Substitutions in a minibinder against an Apiospora WSC domain-containing protein

The target is a WSC domain-containing protein from the fungus Apiospora, possibly a single domain of it.

Target sequence: MKSFAAIVLLGACAVAQAETYVGCFSTAVSSHSATSQFMSYGFCESECKKQCGAVAMAISGNLCHCGKLPAQSDLVDDAKCNQPCPGFDTQNCGGDNTFSVFTI

The site combines a helix (target G42, F43, E45, S46, E47, K50) with two loop segments, one carrying target F38 and S40 and the other running from C85 to Q91. The binder has 92 residues.

Starting sequence: GLSLYKAGEIFEDGERYFVNAAVEADDKEEFDEEAVRELIKEKLDAGEIEEEDGVEKVLADEYDLELEKGKIREENGKYIRSIQVYLKPKEQ

Structure prediction before any mutation:
């Protein structure tokens, strides 16, 4: 039995959702990392879904981190995560020392 | 004319295959969707776009290509367009 709850939280996402943007953070909490000169949301999600237990992904440039959500105190202005993804430039892949963070 | 600027490796997300690529041309009108699709199929057939480690060989004749068009930028007098390619299995 499934319900269409608002995504409020916490990993309690509707079944049809893939990655959901959380925000721009100054840190990433990572248990696994990958790099690609063709980084995009889809590539990082593909990588992180192979990692049992990863609930979040964090992207900065060519770097994909798989792990947990960072502390809310590390949240920074979304404008700091405005660098286009090298693999698909209509997506944002973090910025200078910042990470675009998603639940997966 | 229209040519492949760069391409990543084919990756698998679920049971779907994707690749991120970019094409270049002297004029924006050369980014005709069918022409770009034909070019990508040619590069797949030629082995110039390869599978990521652990991904099974993708035979271009077994897939239709769906293109998501990215931005166009200008570089050294040429136009470059980012493309995300979904390799969609052909229907029976």
């Amino acid at each position: 039995m499934k319900s269409f709850a608002a995504i409020v939280l916490l990993g309690a996402c509707a079944v049809a959702q893939a990655e959901t943007y959380v925000g721009c953070f100054s840190t990433a909490v990572s248990s696994h990392s990958a790099t690609s000169q063709f980084m995009s949301y889809g590539f990082c999600e593909s990588e992180c879904k192979k990692q049992c237990g990863a609930v979040a992904m964090a992207i900065s440039g060519n770097l994909c981190h798989c792990g947990k959500l960072p502390a809310q105190s590390d949240l920074v202005d979304d404008a700091k995560c405005n660098q286009p993804c090298p693999g698909f430039d209509t997506q944002n892949c973090g910025g200078d020392n910042t990470f675009s963070v998603f639940t997966i | 004319g229209l040519s492949l600027y760069k391409a990543g490796e084919i990756f698998e997300d679920g049971e779907r295959y994707f690749v991120n690529a970019a094409v270049e041309a002297d004029d924006k009108e050369e980014f005709d969707e069918e022409a770009v699709r034909e070019l990508i199929k040619e590069k797949l057939d030629a082995g110039e776009i390869e599978e990521e480690d652990g991904v099974e060989k993708v035979l271009a004749d077994e897939y239709d290509l769906e293109l998501e068009k990215g931005k166009i930028r200008e570089e050294n007098g040429k136009y470059i367009r980012s493309i995300q390619v979904y390799l969609k299995p052909k229907e029976q």

All structures and outcomes here are model predictions, not experimental measurements. Each variant is made from the working design, the best one so far. Residues belong to the binder unless marked as the target's.

1. S82→Q and I83→V change neighbors on strand 5. S82 hydrogen-bonds to target D89, while I83 only grazes target F88. The pair is computed to be favorable and enters the working design. Q82 rests against target D89 and hydrogen-bonds to the backbone of target P86 and D89. V83 stays peripheral, so glutamine's longer reach is a plausible reason, though neither substitution is tested alone.

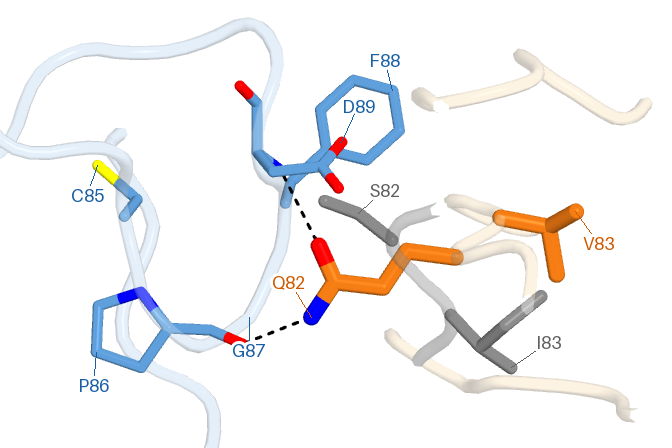
S82→Q and I83→V beside target P86, F88 and D89, with old side chains gray, new ones orange and target residues blue. Dashes in these pictures mark polar contacts in a single prediction; the text goes by what most predictions agree on, which may be fewer bonds.

2. A7→W enlarges a strand 1 residue that brushes target F38, and E15→D shortens a loop residue with no lasting target contact. The prediction is essentially unchanged, and neither is kept. Despite its size, W7 still only skims target F38, while D15 finds no steady partner.

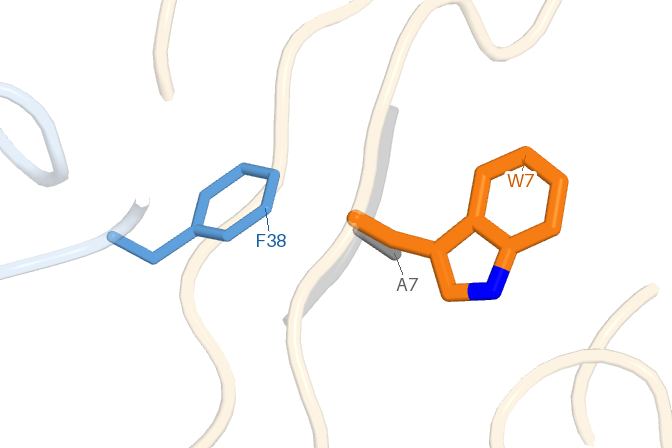
A7→W near target F38.

3. F18→L on strand 3 accompanies L59→N in a loop. Neither original residue touches the target consistently. This variant comes out ahead in the prediction and becomes the working design. L18 just reaches target G42, and N59 stays off the interface. Elsewhere, Q82 now lies against target F88, and E12 recovers a backbone hydrogen bond to target S46 lost in variant 1. The benefit may be indirect.

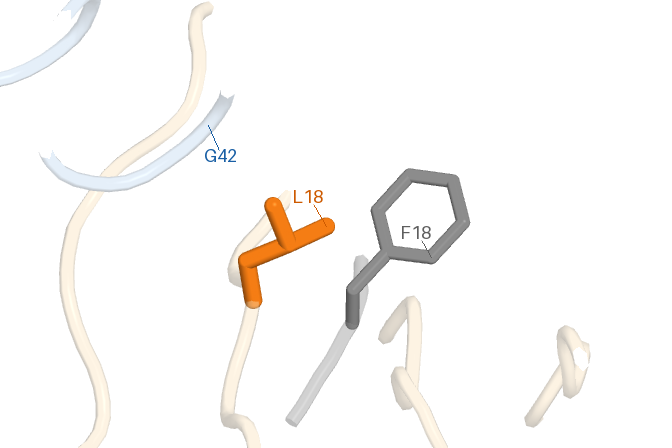
F18→L near target G42.

4. E12→L alters the strand 2 residue whose backbone bonds to target S46. E52→K reverses a loop charge that pairs with target K50 but lies near target E47. The predicted effect is negative. L12 keeps the backbone bond, while K52 meets target F43 and forms a salt bridge with target E47. It also sits near target K50, so it may simply trade one repulsion for another.

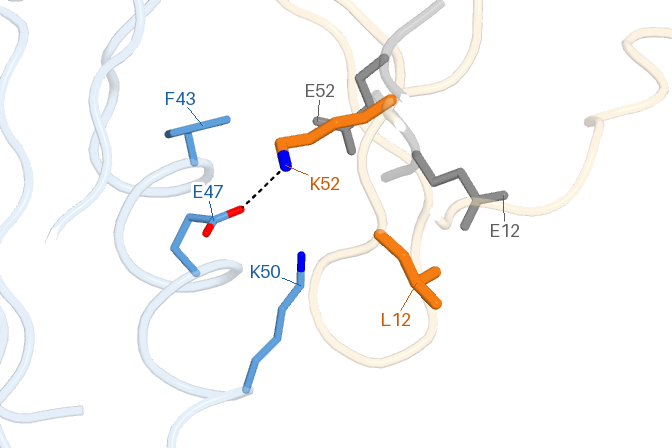
E52→K and E12→L, with target F43, E47 and K50.

5. N20→F is paired with V83→S. On strand 3, N20 hydrogen-bonds to target S40 and the backbone of target G87, whereas V83 hardly meets target F88. The variant is predicted to diminish binding sharply. F20 lies against target F38 and G87, and Q82 loses its packing with target F88. A phenyl ring cannot replace the amide's hydrogen bonds, and serine may also weaken strand 5.

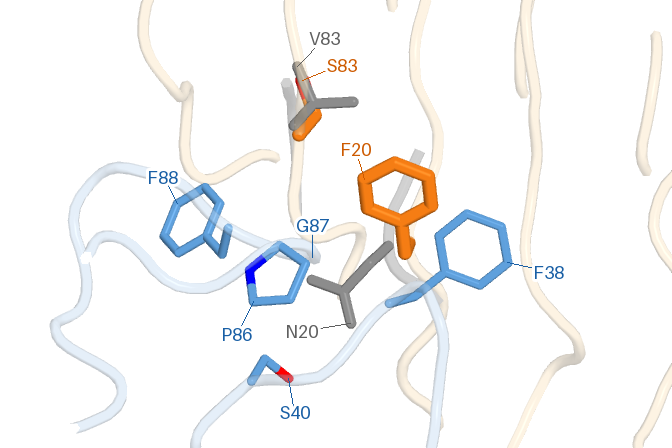
N20→F and V83→S near target F38, S40, G87 and F88.

6. E68→I on strand 4 and Q82→Y replace two residues that lean on target F88, with Q82 also bonding to that loop's backbone. The result is computed to be strongly unfavorable. Both new side chains still contact target F88, but Y82 lacks the bonds to target P86 and D89, suggesting that packing cannot compensate for them.

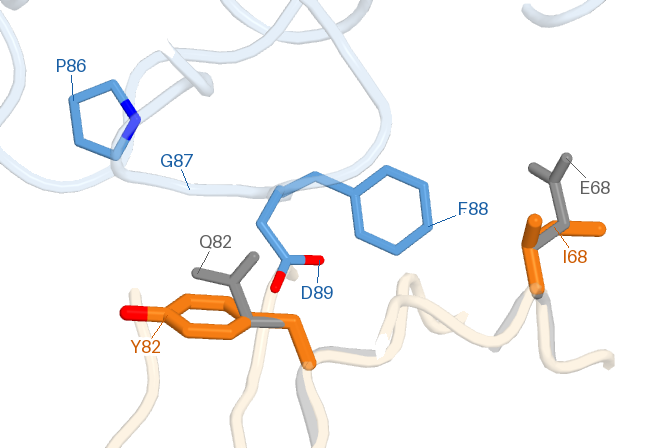
Q82→Y and E68→I by target P86 to D89, with the old binder overlaid on the new pose.

7. G8→A changes a loop glycine at the edge of target F38, and K71→V shortens a strand 4 side chain. K71 lies along target D89 and T90, and its backbone hydrogen-bonds to the former. The variant falls far behind in the prediction. It has no reliable placement on the target, so lost lysine packing and reduced loop flexibility are only possibilities.

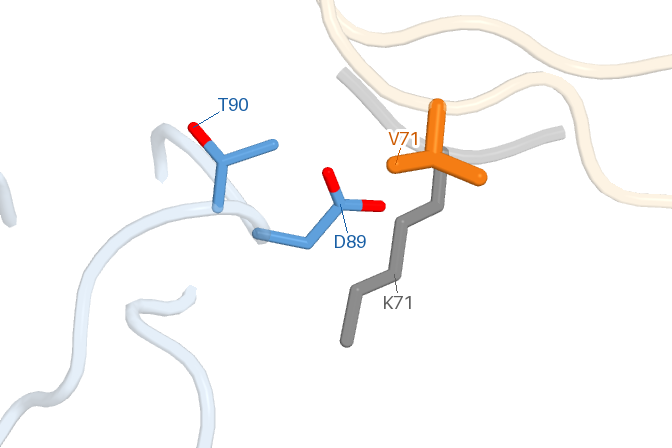
K71→V beside target D89 and T90.

8. F11→V removes the strand 2 ring that covers target G42, F43 and S46, while Q84→R puts a charge on strand 5 where glutamine meets target F88. The predicted effect is strongly negative. The bound arrangement is uncertain. Valine may be too small to cover the helix, and arginine may fit poorly beside the loop.

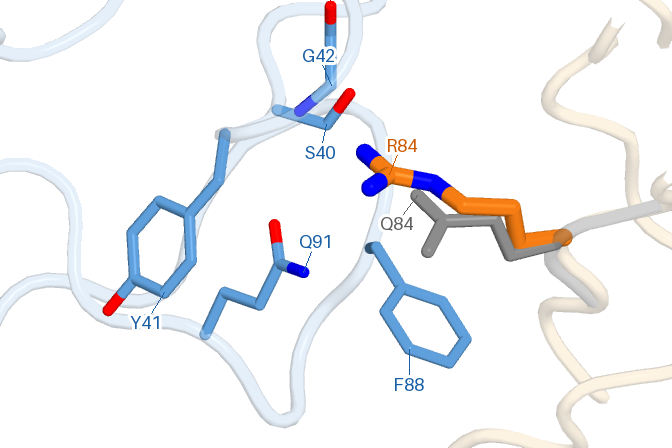
Q84→R near target S40, F88 and Q91, overlaid on the earlier pose.

9. N20→E and Q84→R exchange two neutral amides for charges, at the contacts with target S40 and G87 and with target F88, respectively. Binding is predicted to diminish greatly, and no dependable complex emerges. Glutamate's carboxylate cannot donate a hydrogen bond as asparagine does, which may matter, but Q84→R also appears in variant 8.

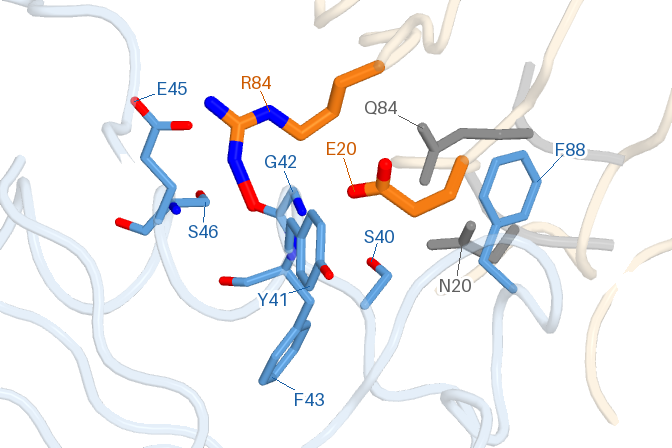
N20→E and Q84→R near target S40, G42 and F88.

10. F11→Y adds a hydroxyl to the ring on the target helix, and K71→R changes the basic residue along target D89 and T90. The computed effect is about neutral, so the working design stands. Y11 retains the packing and adds hydrogen bonds to target S40 and the backbone of target F43. R71 holds target D89 but loses target T90. Both may be tolerated, or their effects may cancel.

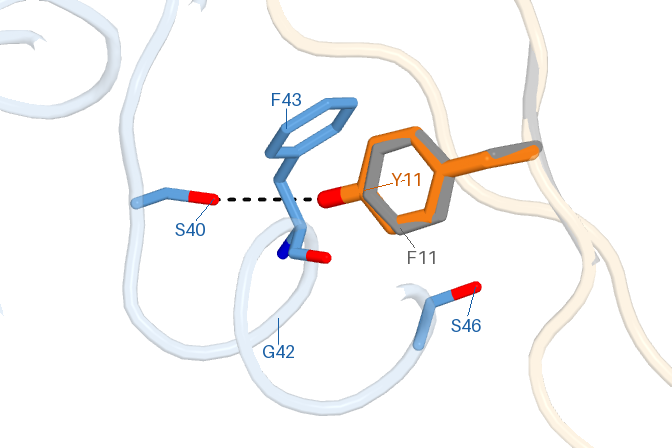
F11→Y with target S40, G42, F43 and S46.

11. N20→F, at the hydrogen-bond partner of target S40 and G87, now joins E68→R, at a contact with target F88. The combination is computed to be highly unfavorable. The binder shifts: F20 meets target F38 and F43, R68 stays on target F88, and F11 loses target G42 and S46. As in variant 5, the asparagine's bonds vanish, and they may help position the sheet.

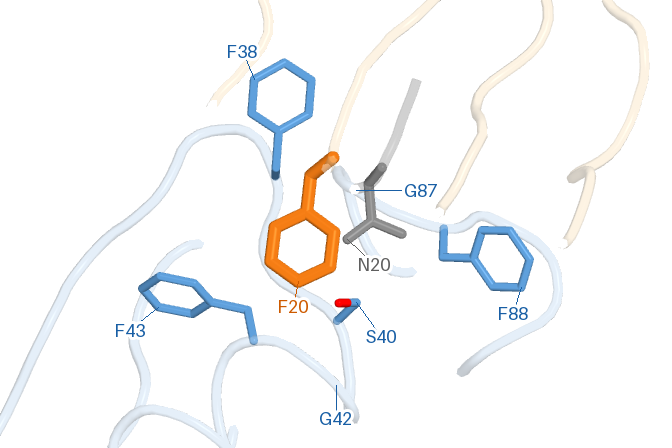
N20→F among target F38, S40, F43 and G87.

12. F11→I and Q84→K alter the contacts with the target helix and target F88, respectively. This design comes out far behind in the prediction, with its position on the target unresolved. Like variant 8, it removes a ring and adds a positive charge at once, so either could be responsible.

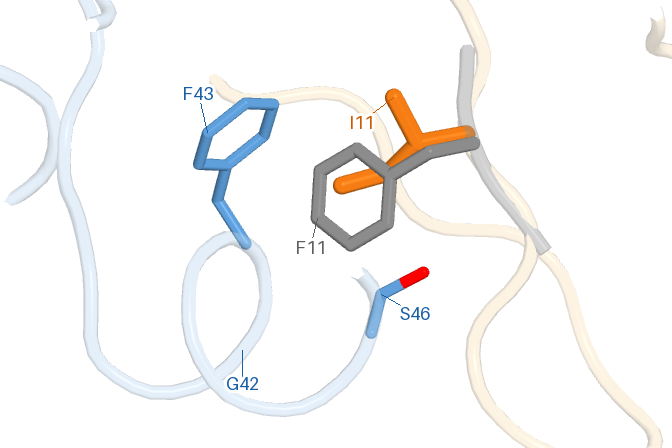
F11→I by target G42, F43 and S46, overlaid on the earlier pose.

13. K71→A trims the side chain lying along target D89 and T90, and Q84→F places a ring at the contact with target F88. The predicted effect is large and negative. New contacts cannot be assigned reliably. Alanine probably gives up the lysine's packing, and phenylalanine may crowd the loop.

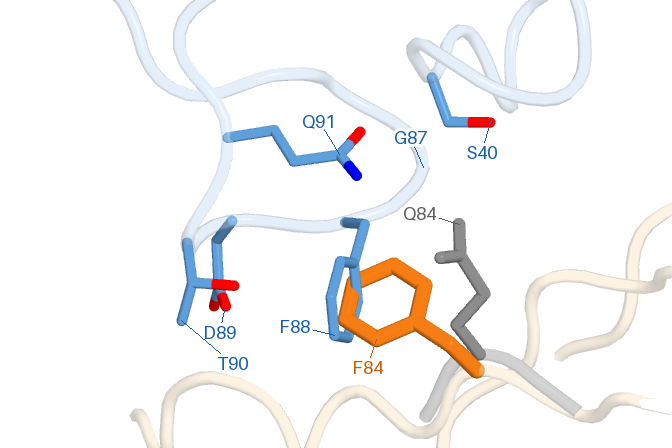
Q84→F near target S40, F88 and Q91, overlaid on the earlier pose.

14. E68→D shortens a side chain resting on target F88. G70→E, also on strand 4, adds one where glycine skims target F88, D89 and T90. Together they are predicted to diminish binding severely, leaving no trustworthy pose. Glutamate at 70 could obstruct the loop and repel target D89, while aspartate may not reach the ring.

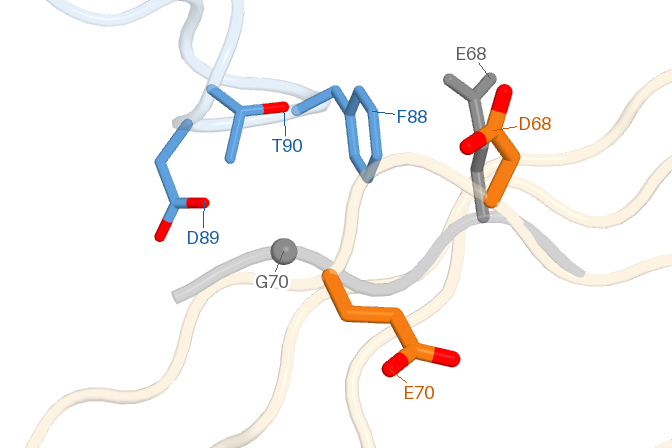
G70→E and E68→D by target F88, D89 and T90, overlaid on the earlier pose.

15. K6→V on strand 1 and E68→T replace long side chains that lie against target F38 and F88, respectively. The pair is computed to be very unfavorable. The model cannot place the binder with confidence, perhaps because short, branched residues lack the methylene stretch that reaches those rings.

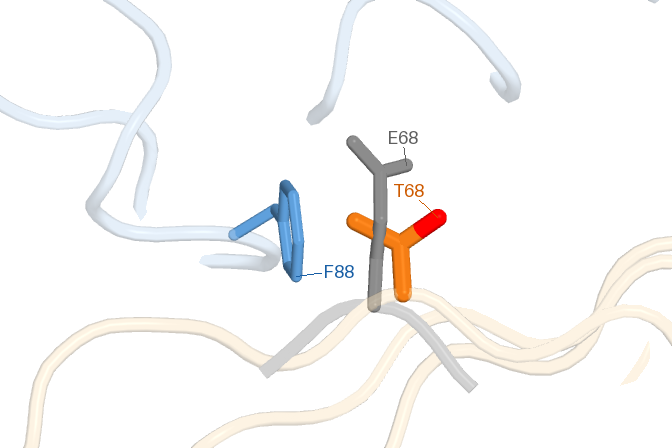
E68→T beside target F88.

16. K6→W puts an aromatic residue at the contact with target F38, and Q82→Y puts another where glutamine bonds to target P86 and D89. In the prediction, the variant lands well behind the working design. Its binding geometry is unclear. Tyrosine may again forfeit the backbone bonds, as in variant 6, and tryptophan's share is unknown.

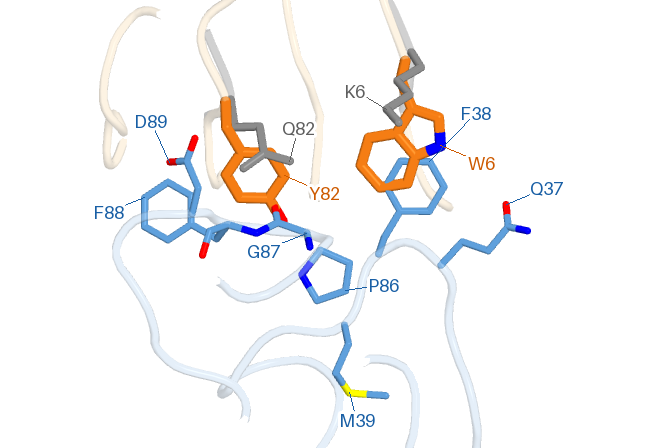
Q82→Y and K6→W near target F38, P86 and D89, overlaid on the earlier pose.

17. G8→V adds bulk to the loop that brushes target F38, and E12→T changes the residue bonded through its backbone to target S46. A strongly negative effect is predicted. The binder moves, and the T12 backbone bonds to target K50 instead. V8 gains no real contact. Together with variant 7, this suggests the loop may need glycine's flexibility.

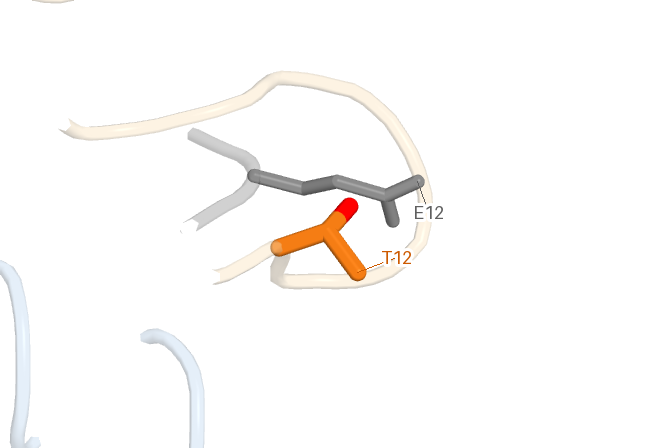
E12→T, with no target residue close enough to be drawn.

18. E12→Y and Q84→F introduce rings at the backbone link to target S46 and the contact with target F88. The computed outcome is heavily unfavorable. In a shifted pose, F84 still meets target F88, but Y12 only grazes target S46 and the hydrogen bond is gone. Added bulk at either position may push the sheet out of alignment.

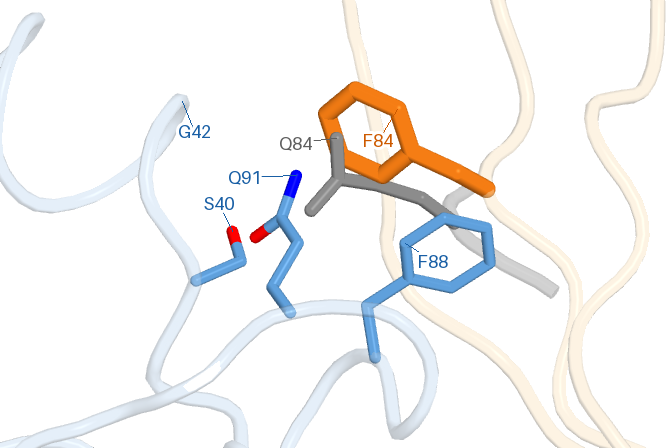
Q84→F with target S40, G42, F88 and Q91.

19. E12→M and Q84→W make the same partners of target S46 and F88 more hydrophobic. The variant is predicted to diminish binding steeply, and its placement is too uncertain to interpret. Leucine at 12 preserves the backbone bond with a smaller penalty in variant 4, so the bulky tryptophan is a reasonable but unproven suspect.

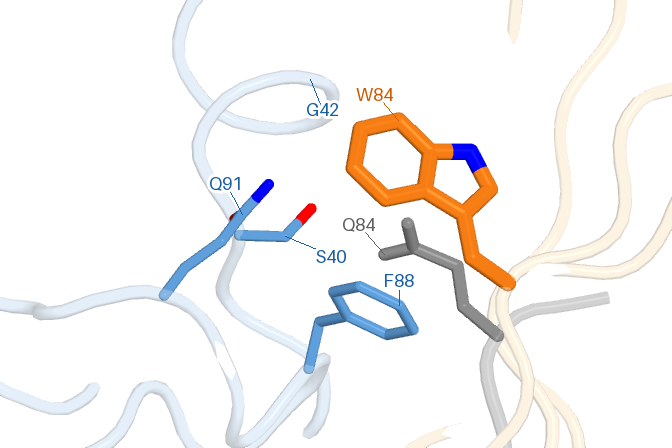
Q84→W near target S40, G42, F88 and Q91.

The best design overall is variant 3, which carries F18→L, L59→N, S82→Q and I83→V. It comes out far ahead of the start in the prediction, and its interface is modelled with confidence.

Final sequence: GLSLYKAGEIFEDGERYLVNAAVEADDKEEFDEEAVRELIKEKLDAGEIEEEDGVEKVNADEYDLELEKGKIREENGKYIRQVQVYLKPKEQ

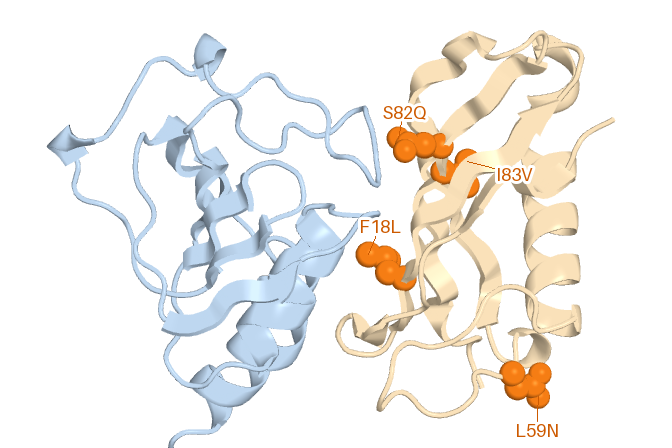
The final complex, with the target pale blue, the binder pale orange and side chains that differ from the start as orange spheres.

Because substitutions always come in pairs, the preferences of single positions are inferences. The predictions favor a sheet that spans the target's helix and loops, anchored by neutral amides: N20 bonds to target S40 and G87, and Q82 to the backbone of target P86 and D89. Against the helix they favor an aromatic residue at 11, phenylalanine or possibly tyrosine, beside an intact backbone bond from E12 to target S46. The target loops appear to suit long, flexible polar side chains, with E68 and Q84 on target F88, K6 on target F38, and lysine or perhaps arginine at 71 along target D89.

The predictions disfavor variants with rings at 20, 82 or 84, a positive charge at 84, shorter side chains at 6, 11, 68 or 71, or replacements for G8 and G70. Although the site displays several phenylalanines, the modelled interface fares best when well-placed hydrogen bonds are kept and hydrophobic bulk is not added in their place.